The target is the sulfur reduction protein DsrE from Pseudomonadota.

Target sequence: MKTVLSLAAASLAFASPSAVLAQEEEMEEVVVTSDMEFPDDAVWMHSFDAYESEAGKPNGAFRRALSFIRAMEAEGVDPERVKVAIVVHGPAVFDVVNDARYGEKYEGETNQAYNNIAQLIGYGAEIWVCGVAAKYHGVGNAHLLDGVRMAPSGTVAHAELQRRGFGLNAY

Starting minibinder sequence: QDEDLEELKKLAEKMKELMKLMKEGGSSEEGKELVRKYYRKMRKITRKFLDENPDDDEALKEFLKFASELNEAFEEYK

Structure prediction before any mutation:
């Protein structure tokens, strides 16, 4: 018989209640409110560039795109007035493939960007893959997660998005 | 989990029906606002479902298929 110690609860009581409260109290509540106005007729069309990839980690560009969508939502901007696209190239092409193809590239890993991609596609975001980078890395159309689309190249994808009114968000 | 995805599917069908009615019978500000309410509700449930299933491959795959198919269906009404 193993004695169940409240060590996790004690750690949470010592690390979580006091440490979390100490973090909150040490940082003191700082008021941050936005001075930005959001015209009711503005349509926000922004694209993001995804180049970097780290094996077994989420993709930073997808997280930034999600953060943008959520910040606009928090400001009360209607969903139909926020449009997001992501152009994926370089090593980041592996962040938009199924787990089988991901594991061939990064042995022992699964695609940790999958959830963020699901959220982005659920928000109606467009995700375009550079066909040149995909070909170079042996990533075909059939490897792409549902909803992710192949473009002739990353530069063509960005040009087409800009023609449609998307502004590149460099953040 | 199954409950959230089923609710999403129900909301998607209601939203499609409303968008069809507005296309056939004319758009109104009240109709547009109702579409926004359905969409915002779907976003909230989506976030909950996906946050609760961060690494559940089958849940993510099922959701992504649903979302991709829904986006394709909405292209007809844009």
């Amino acid at each position: 018989m193993k004695t169940v110690l409240s060590l996790a609860a004690a750690s949470l009581a010592f690390a979580s209640p006091s440490a979390v409260l100490a973090q909150e109290e040490e940082m003191e509540e700082v008021v941050v409110t936005s001075d930005m106005e959001f015209p009711d007729d503005a349509v926000w069309m922004h694209s993001f560039d995804a180049y970097e990839s780290e094996a077994g980690k989420p993709n930073g560009a997808f997280r930034r795109a999600l953060s943008f969508i959520r910040a606009m939502e928090a400001e009360g901007v209607d969903p139909e007035r926020v449009k997001v696209a992501i152009v994926v190239h370089g090593p980041a092409v592996f962040d938009v493939v199924n787990d089988a193809r991901y594991g061939e590239k990064y042995e022992g890993e699964t695609n940790q960007a999958y959830n963020n991609i699901a959220q982005l596609i659920g928000y109606g975001a467009e995700i375009w893959v550079c066909g040149v980078a995909a070909k170079y890395h042996g990533v075909g159309n059939a490897h792409l997660l549902d909803g992710v689309r192949m473009a002739p190249s990353g530069t063509v994808a960005h040009a087409e998005l800009q023609r449609r009114g998307f502004g590149l968000n460099a953040y | 989990q199954d409950e959230d995805l089923e609710e999403l599917k129900k909301l998607a069908e209601k939203m499609k029906e409303l968008m069809k009615l507005m296309k056939e019978g004319g758009s109104s500000e009240e109709g547009k606002e109702l579409v926004r309410k359905y969409y915002r509700k779907m976003r909230k449930i989506t976030r909950k479902f996906l946050d609760e299933n961060p690494d559940d491959d089958e849940a993510l795959k099922e959701f992504l298929k649903f979302a991709s198919e829904l986006n394709e269906a909405f292209e007809e009404y844009k």

All structures here were modelled, and every effect on binding was predicted by evaluating those models rather than measured.

The first variant changed the binder's arginine 40 to phenylalanine and leucine 50 to valine, both in its second helix, and was predicted to bind more weakly than the starting design, which remained the baseline. Arg40 had formed a salt bridge with the target's Asp78, whereas the uncharged ring simply lay against the target's Pro79 and Glu80. Leu50 had rested on the target's Ala118 and Gln119 and made a backbone hydrogen bond to Asn115, but the shorter valine reached only Gln119. Lost charge pairing and thinner packing were both plausible costs, and the variant could not separate them.

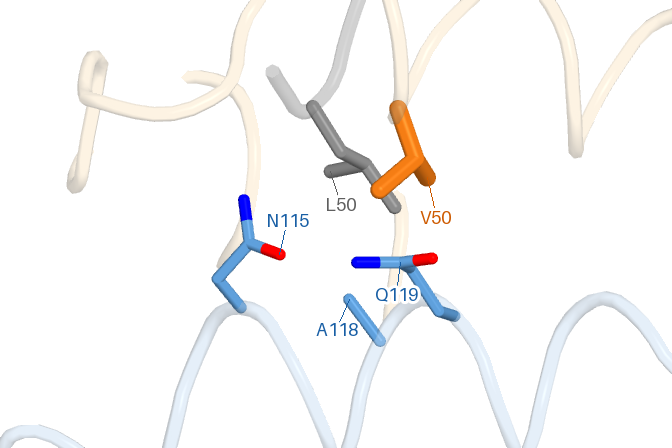
Leucine 50 to valine beside the target's Asn115, Ala118 and Gln119, with the old side chain in gray, the new one in orange and target residues in blue. Each close-up shows one of several predicted models, with close polar atoms joined by dashes; the discussion ignores those that don't recur across predictions.

Swapping arginine 47 to serine, in the same helix, was disfavored by the calculation. The arginine had lain against the target's Arg70 despite their shared positive charge. Serine removed that pairing and hydrogen-bonded to the target's Tyr123, while the binder's Arg36 lost the target's Asp78 and its Leu64 lost the target's Leu145. The long side chain may have contributed more than the apparent repulsion cost.

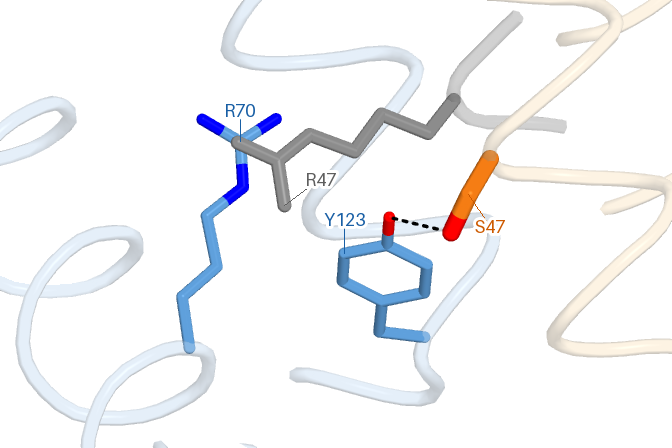
Arginine 47 to serine, with the target's Arg70 and Tyr123.

Changing aspartate 55 to valine, in the loop between the binder's second and third helices, was predicted to be severely damaging. Asp55 had only grazed the target's Gln112, and valine made no lasting contact. Elsewhere, the binder's Arg36 and Arg47 parted from the target's Asp78 and Arg70, respectively. These changes did not readily explain so large an effect. Aspartate often stabilizes turns and the starts of helices, so its role may have lain within the binder.

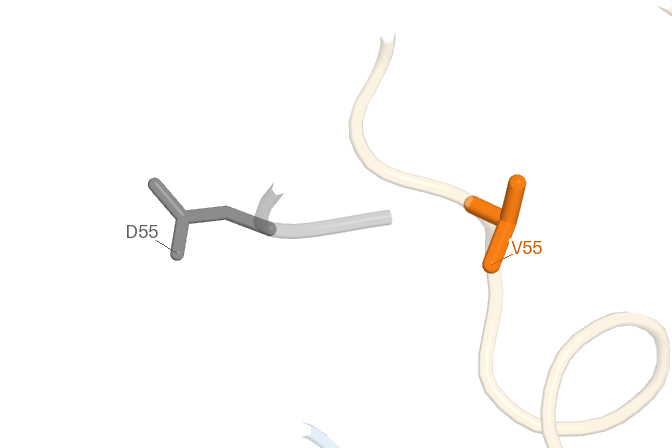
Aspartate 55 to valine, with the old binder laid onto the new pose and no target residue close enough to be drawn.

With proline 54 to isoleucine, one position earlier in that loop, predicted binding was weaker. Either side chain merely brushed the target's Asn115, although farther away the binder's Arg36 lost its salt bridges to the target's Asp78 and Glu80. Proline restricts the backbone, and replacing it may have loosened the connection between the helices.

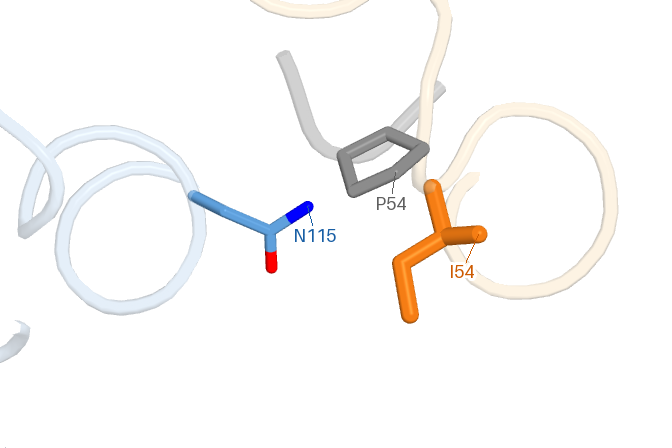
Proline 54 to isoleucine, with the target's Asn115.

A variant combining leucine 60 to isoleucine with phenylalanine 63 to histidine, both in the third helix, was predicted to bind worse. Isoleucine kept the leucine's contacts with the target's Tyr114 and Asn115. Phe63 had covered the target's Ala118 and Gly122, but histidine found no consistent partner, and the binder settled in a different position. Such small target residues leave a surface suited to a broad nonpolar ring, making the more polar histidine the likelier cause, though it was not tested alone.

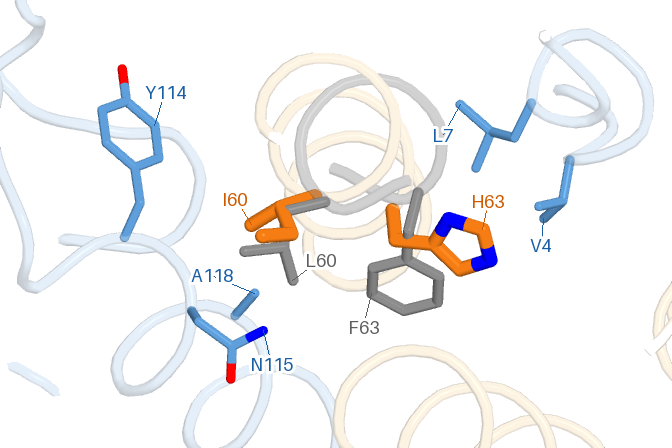
Leucine 60 to isoleucine and phenylalanine 63 to histidine, with the old binder laid onto the new pose and the target's Val4, Leu7, Tyr114, Asn115 and Ala118 drawn.

The calculation disfavored aspartate 55 to tyrosine, though less severely than valine at the same loop position. The faint contact with the target's Gln112 disappeared, and the ring gained nothing lasting in its place. Two quite different replacements had now fared poorly without engaging the target, consistent with the aspartate supporting the loop's shape.

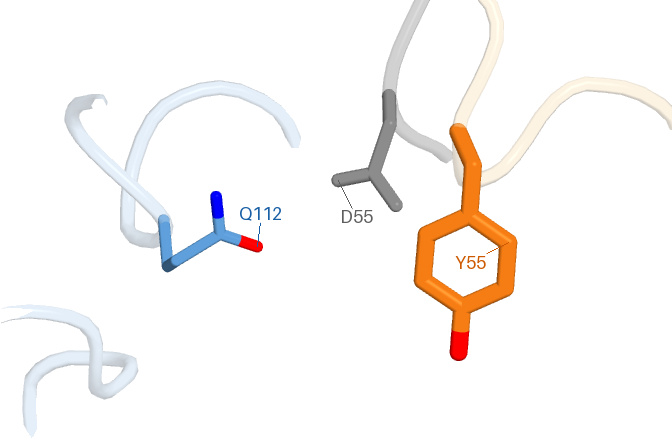
Aspartate 55 to tyrosine, with the target's Gln112.

The swap of leucine 50 to phenylalanine was predicted to bind more tightly, and this variant became the baseline. The ring kept the contacts with the target's Ala118 and Gln119 and lay against Asn115, where the leucine had made a backbone hydrogen bond. The binder's Thr46 also came to rest on the target's Tyr123. A larger, flatter side chain probably covered this stretch of target helix more fully, which fitted the reduced reach of valine earlier. The salt bridge from the binder's Arg36 to the target's Asp78 vanished here too, so its loss was a poor explanation for the earlier setbacks.

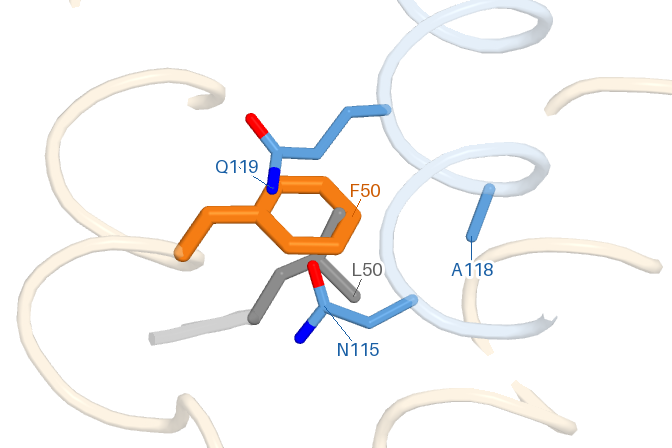
Leucine 50 to phenylalanine, with the target's Asn115, Ala118 and Gln119.

Made alone on this baseline, leucine 60 to isoleucine was predicted to be advantageous and was carried forward with Phe50. In the baseline model, Leu60 had touched only the target's Asn115, while isoleucine also reached Tyr114. Its different branching may have fitted slightly differently in this setting, though the contact change was modest. The result added to the suspicion that His63 had been the harmful member of the earlier pair.

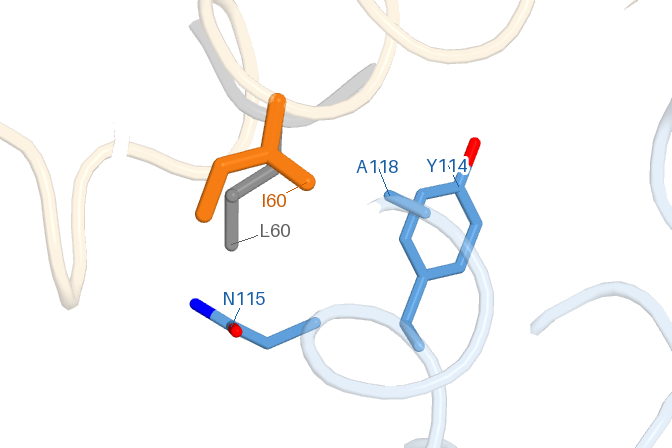
Leucine 60 to isoleucine, with the target's Tyr114, Asn115 and Ala118.

Predicted binding was weaker for arginine 47 to aspartate together with isoleucine 60 to histidine. Asp47 formed a salt bridge with the target's Arg70 and a hydrogen bond to Tyr123, but it also sat near the negatively charged Glu73, whose salt bridge with the binder's Arg43 was lost. His60 hydrogen-bonded to the target's Asn115 and gave up Tyr114. Neither swap could be blamed alone, but with opposite charges so close together on the target, reversing a binder charge may simply have exchanged one repulsion for another.

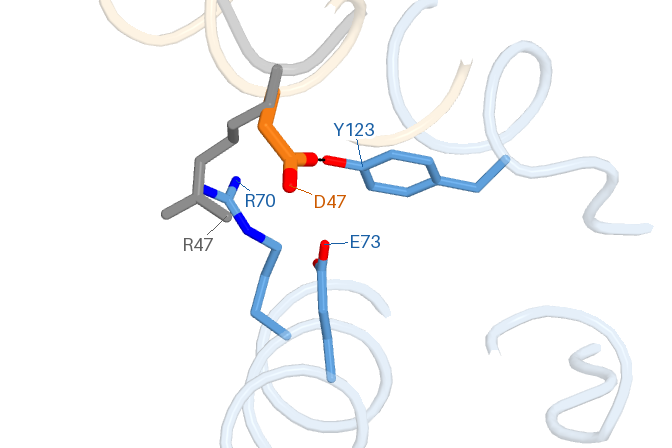
Arginine 47 to aspartate, with the target's Arg70, Glu73 and Tyr123.

Pairing arginine 36 to glutamate, in the second helix, with leucine 64 to arginine, in the third, was strongly disfavored by the calculation. The binder could no longer be placed reliably, so the new contacts were unknown. Arg36 had formed a salt bridge with the target's Glu80, which a glutamate would be expected to repel. Leu64 had nestled among the target's Tyr114, Ala118, Ile121 and Asp146, a largely nonpolar site where a long charged side chain would be hard to accommodate. Either swap could have contributed.

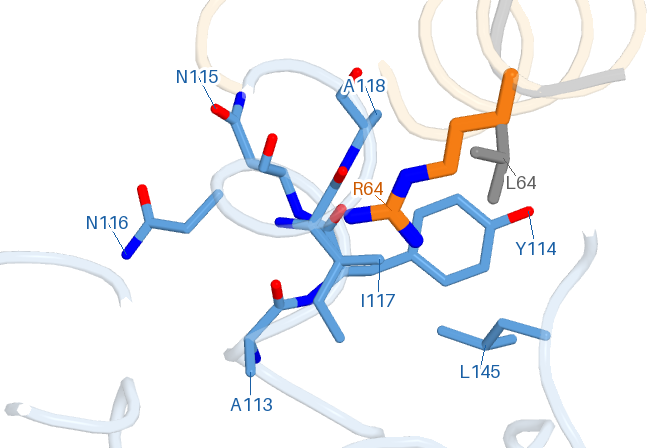
Leucine 64 to arginine, with the variant laid onto the earlier design's pose and the target's Ala113 through Ala118 and Leu145 drawn.

The variant with arginine 43 to histidine and phenylalanine 50 to leucine, both in the second helix, was predicted to bind much worse. His43 kept the arginine's contact with the target's Tyr123 and added Pro79, but lacked its salt bridge to Glu73. Leu50 held the target's Ala118 and Gln119 while losing Asn115, and the binder's Arg40 lost its salt bridge to the target's Glu80. Undoing the favorable phenylalanine probably accounted for part of the decline, leaving the histidine's share uncertain.

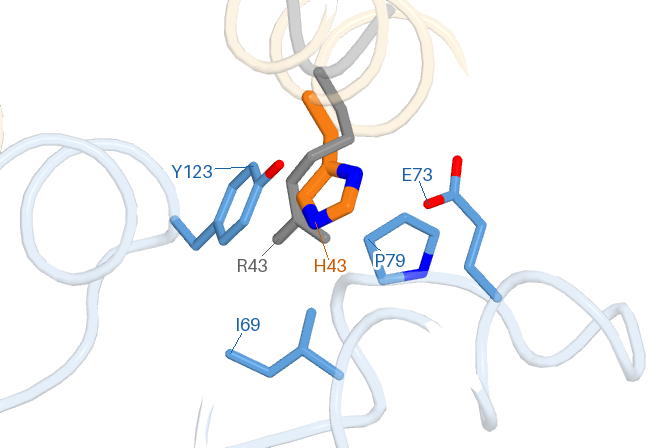
Arginine 43 to histidine, with the target's Ile69, Glu73, Pro79 and Tyr123.

Arginine 36 to alanine was predicted to be tolerated, and the baseline was kept. The salt bridge with the target's Glu80 gave way to a glancing contact. Salt bridges at the edge of an interface compete with water and often add little, which may have been the case here. Losing Arg36 was therefore unlikely to explain the earlier result with Glu36 and Arg64, although repulsion from the glutamate remained possible.

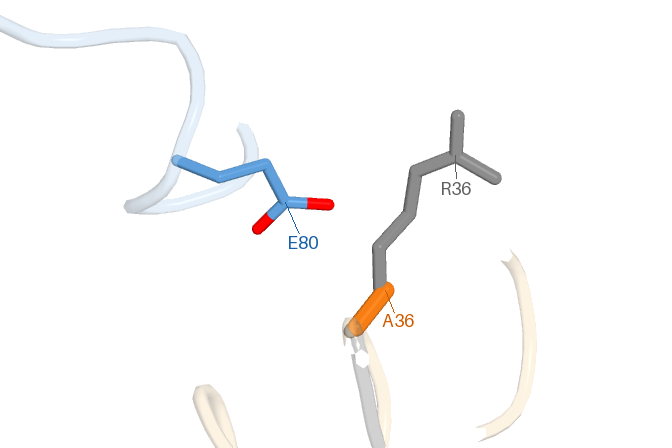
Arginine 36 to alanine, with the target's Glu80.

Predicted binding was about the same after swapping arginine 40 to lysine and threonine 46 to serine, and neither was retained. Arg40 had formed salt bridges with the target's Asp78 and Glu80 and leaned on Pro79, whereas lysine only skimmed the acidic side chains. Serine, a methyl group smaller than threonine, lost the contact with the target's Tyr123. These interactions appeared to be dispensable, at least when the replacements were chemically similar.

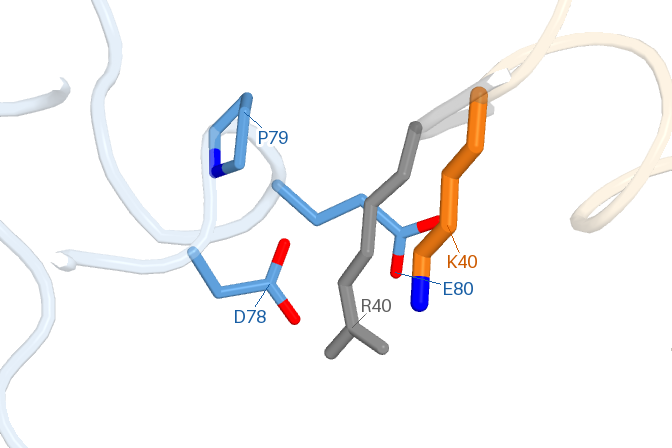
Arginine 40 to lysine, with the target's Asp78, Pro79 and Glu80.

Arginine 43 to isoleucine, combined with serine 68 to alanine in the third helix, was favored by the calculation, and both swaps entered the baseline. Ile43 gave up the salt bridge to the target's Glu73 and sat against Pro79 and Tyr123, whose rings suit a nonpolar partner. Ala68 stayed against the target's Asp146 but lost the serine's hydrogen bond to the backbone of Gly147. The binder's Thr46 gained a hydrogen bond to the backbone of the target's Gly122, while its Ile60 lost Tyr114. Nonpolar packing at 43 and alanine's preference for helices could each have helped. Histidine had reached the same target rings, so touching them was evidently no guarantee of a gain.

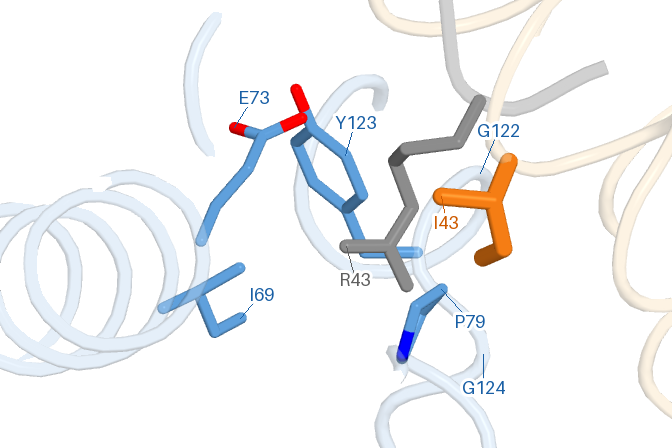
Arginine 43 to isoleucine, with the target's Ile69, Glu73, Pro79, Gly122, Tyr123 and Gly124.

Returning isoleucine 60 to leucine left predicted binding essentially unchanged, so isoleucine stayed. Leucine kept the target's Asn115 and regained Tyr114, while the binder's Lys61 lost a salt bridge to the target's Asp99. Reaching Tyr114 was thus not enough to bring a gain, and isoleucine's earlier advantage seemed to depend on its surroundings.

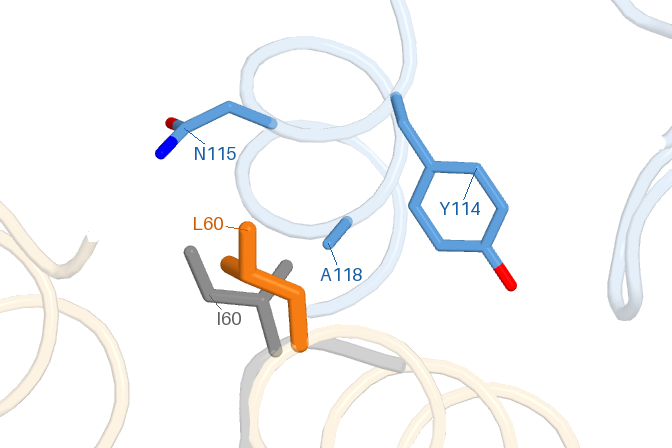
Isoleucine 60 to leucine, with the target's Tyr114, Asn115 and Ala118.

The best design overall carried Ile43, Phe50, Ile60 and Ala68. It was predicted to bind far better than the starting design, and its interface was modelled with confidence.

Final sequence: QDEDLEELKKLAEKMKELMKLMKEGGSSEEGKELVRKYYRKMIKITRKFFDENPDDDEAIKEFLKFAAELNEAFEEYK

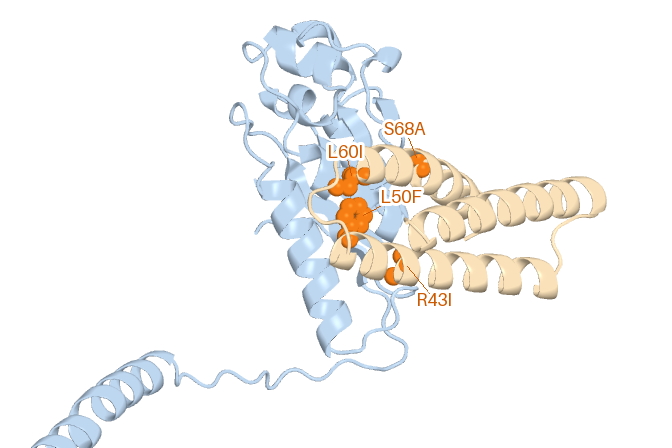
The whole final complex, with the target in pale blue, the binder in pale orange and the side chains that differ from the start as orange spheres.

Taken together, the predictions favored nonpolar coverage of the target's helical surface from Tyr114 to Tyr123. The clearest preference was for phenylalanine at binder position 50, across the target's Asn115, Ala118 and Gln119. Isoleucine or leucine suited position 60, beside the target's Asn115. Leu64, against the target's Tyr114, Ala118 and Ile121, and Phe63 looked worth keeping, although each was changed only alongside another swap. Isoleucine at 43, against the target's Pro79 and Tyr123, and alanine at 68, against Asp146, were favored as a pair.

Around that core, the calculations favored keeping the binder's Pro54 and Asp55 despite their sparse contacts, and keeping Arg47, which in the final design formed a salt bridge with the target's Glu73 while remaining near Arg70. The binder's Arg36 and Arg40, facing the target's acidic Asp78 and Glu80, were more forgiving, accepting alanine and lysine respectively. The predictions argued against replacing the loop residues with hydrophobic ones, shortening the side chains at 47 or 50 and, on the evidence of paired swaps, placing histidine or a charge in the nonpolar core. An added salt bridge or hydrogen bond was not in itself a sign of stronger predicted binding.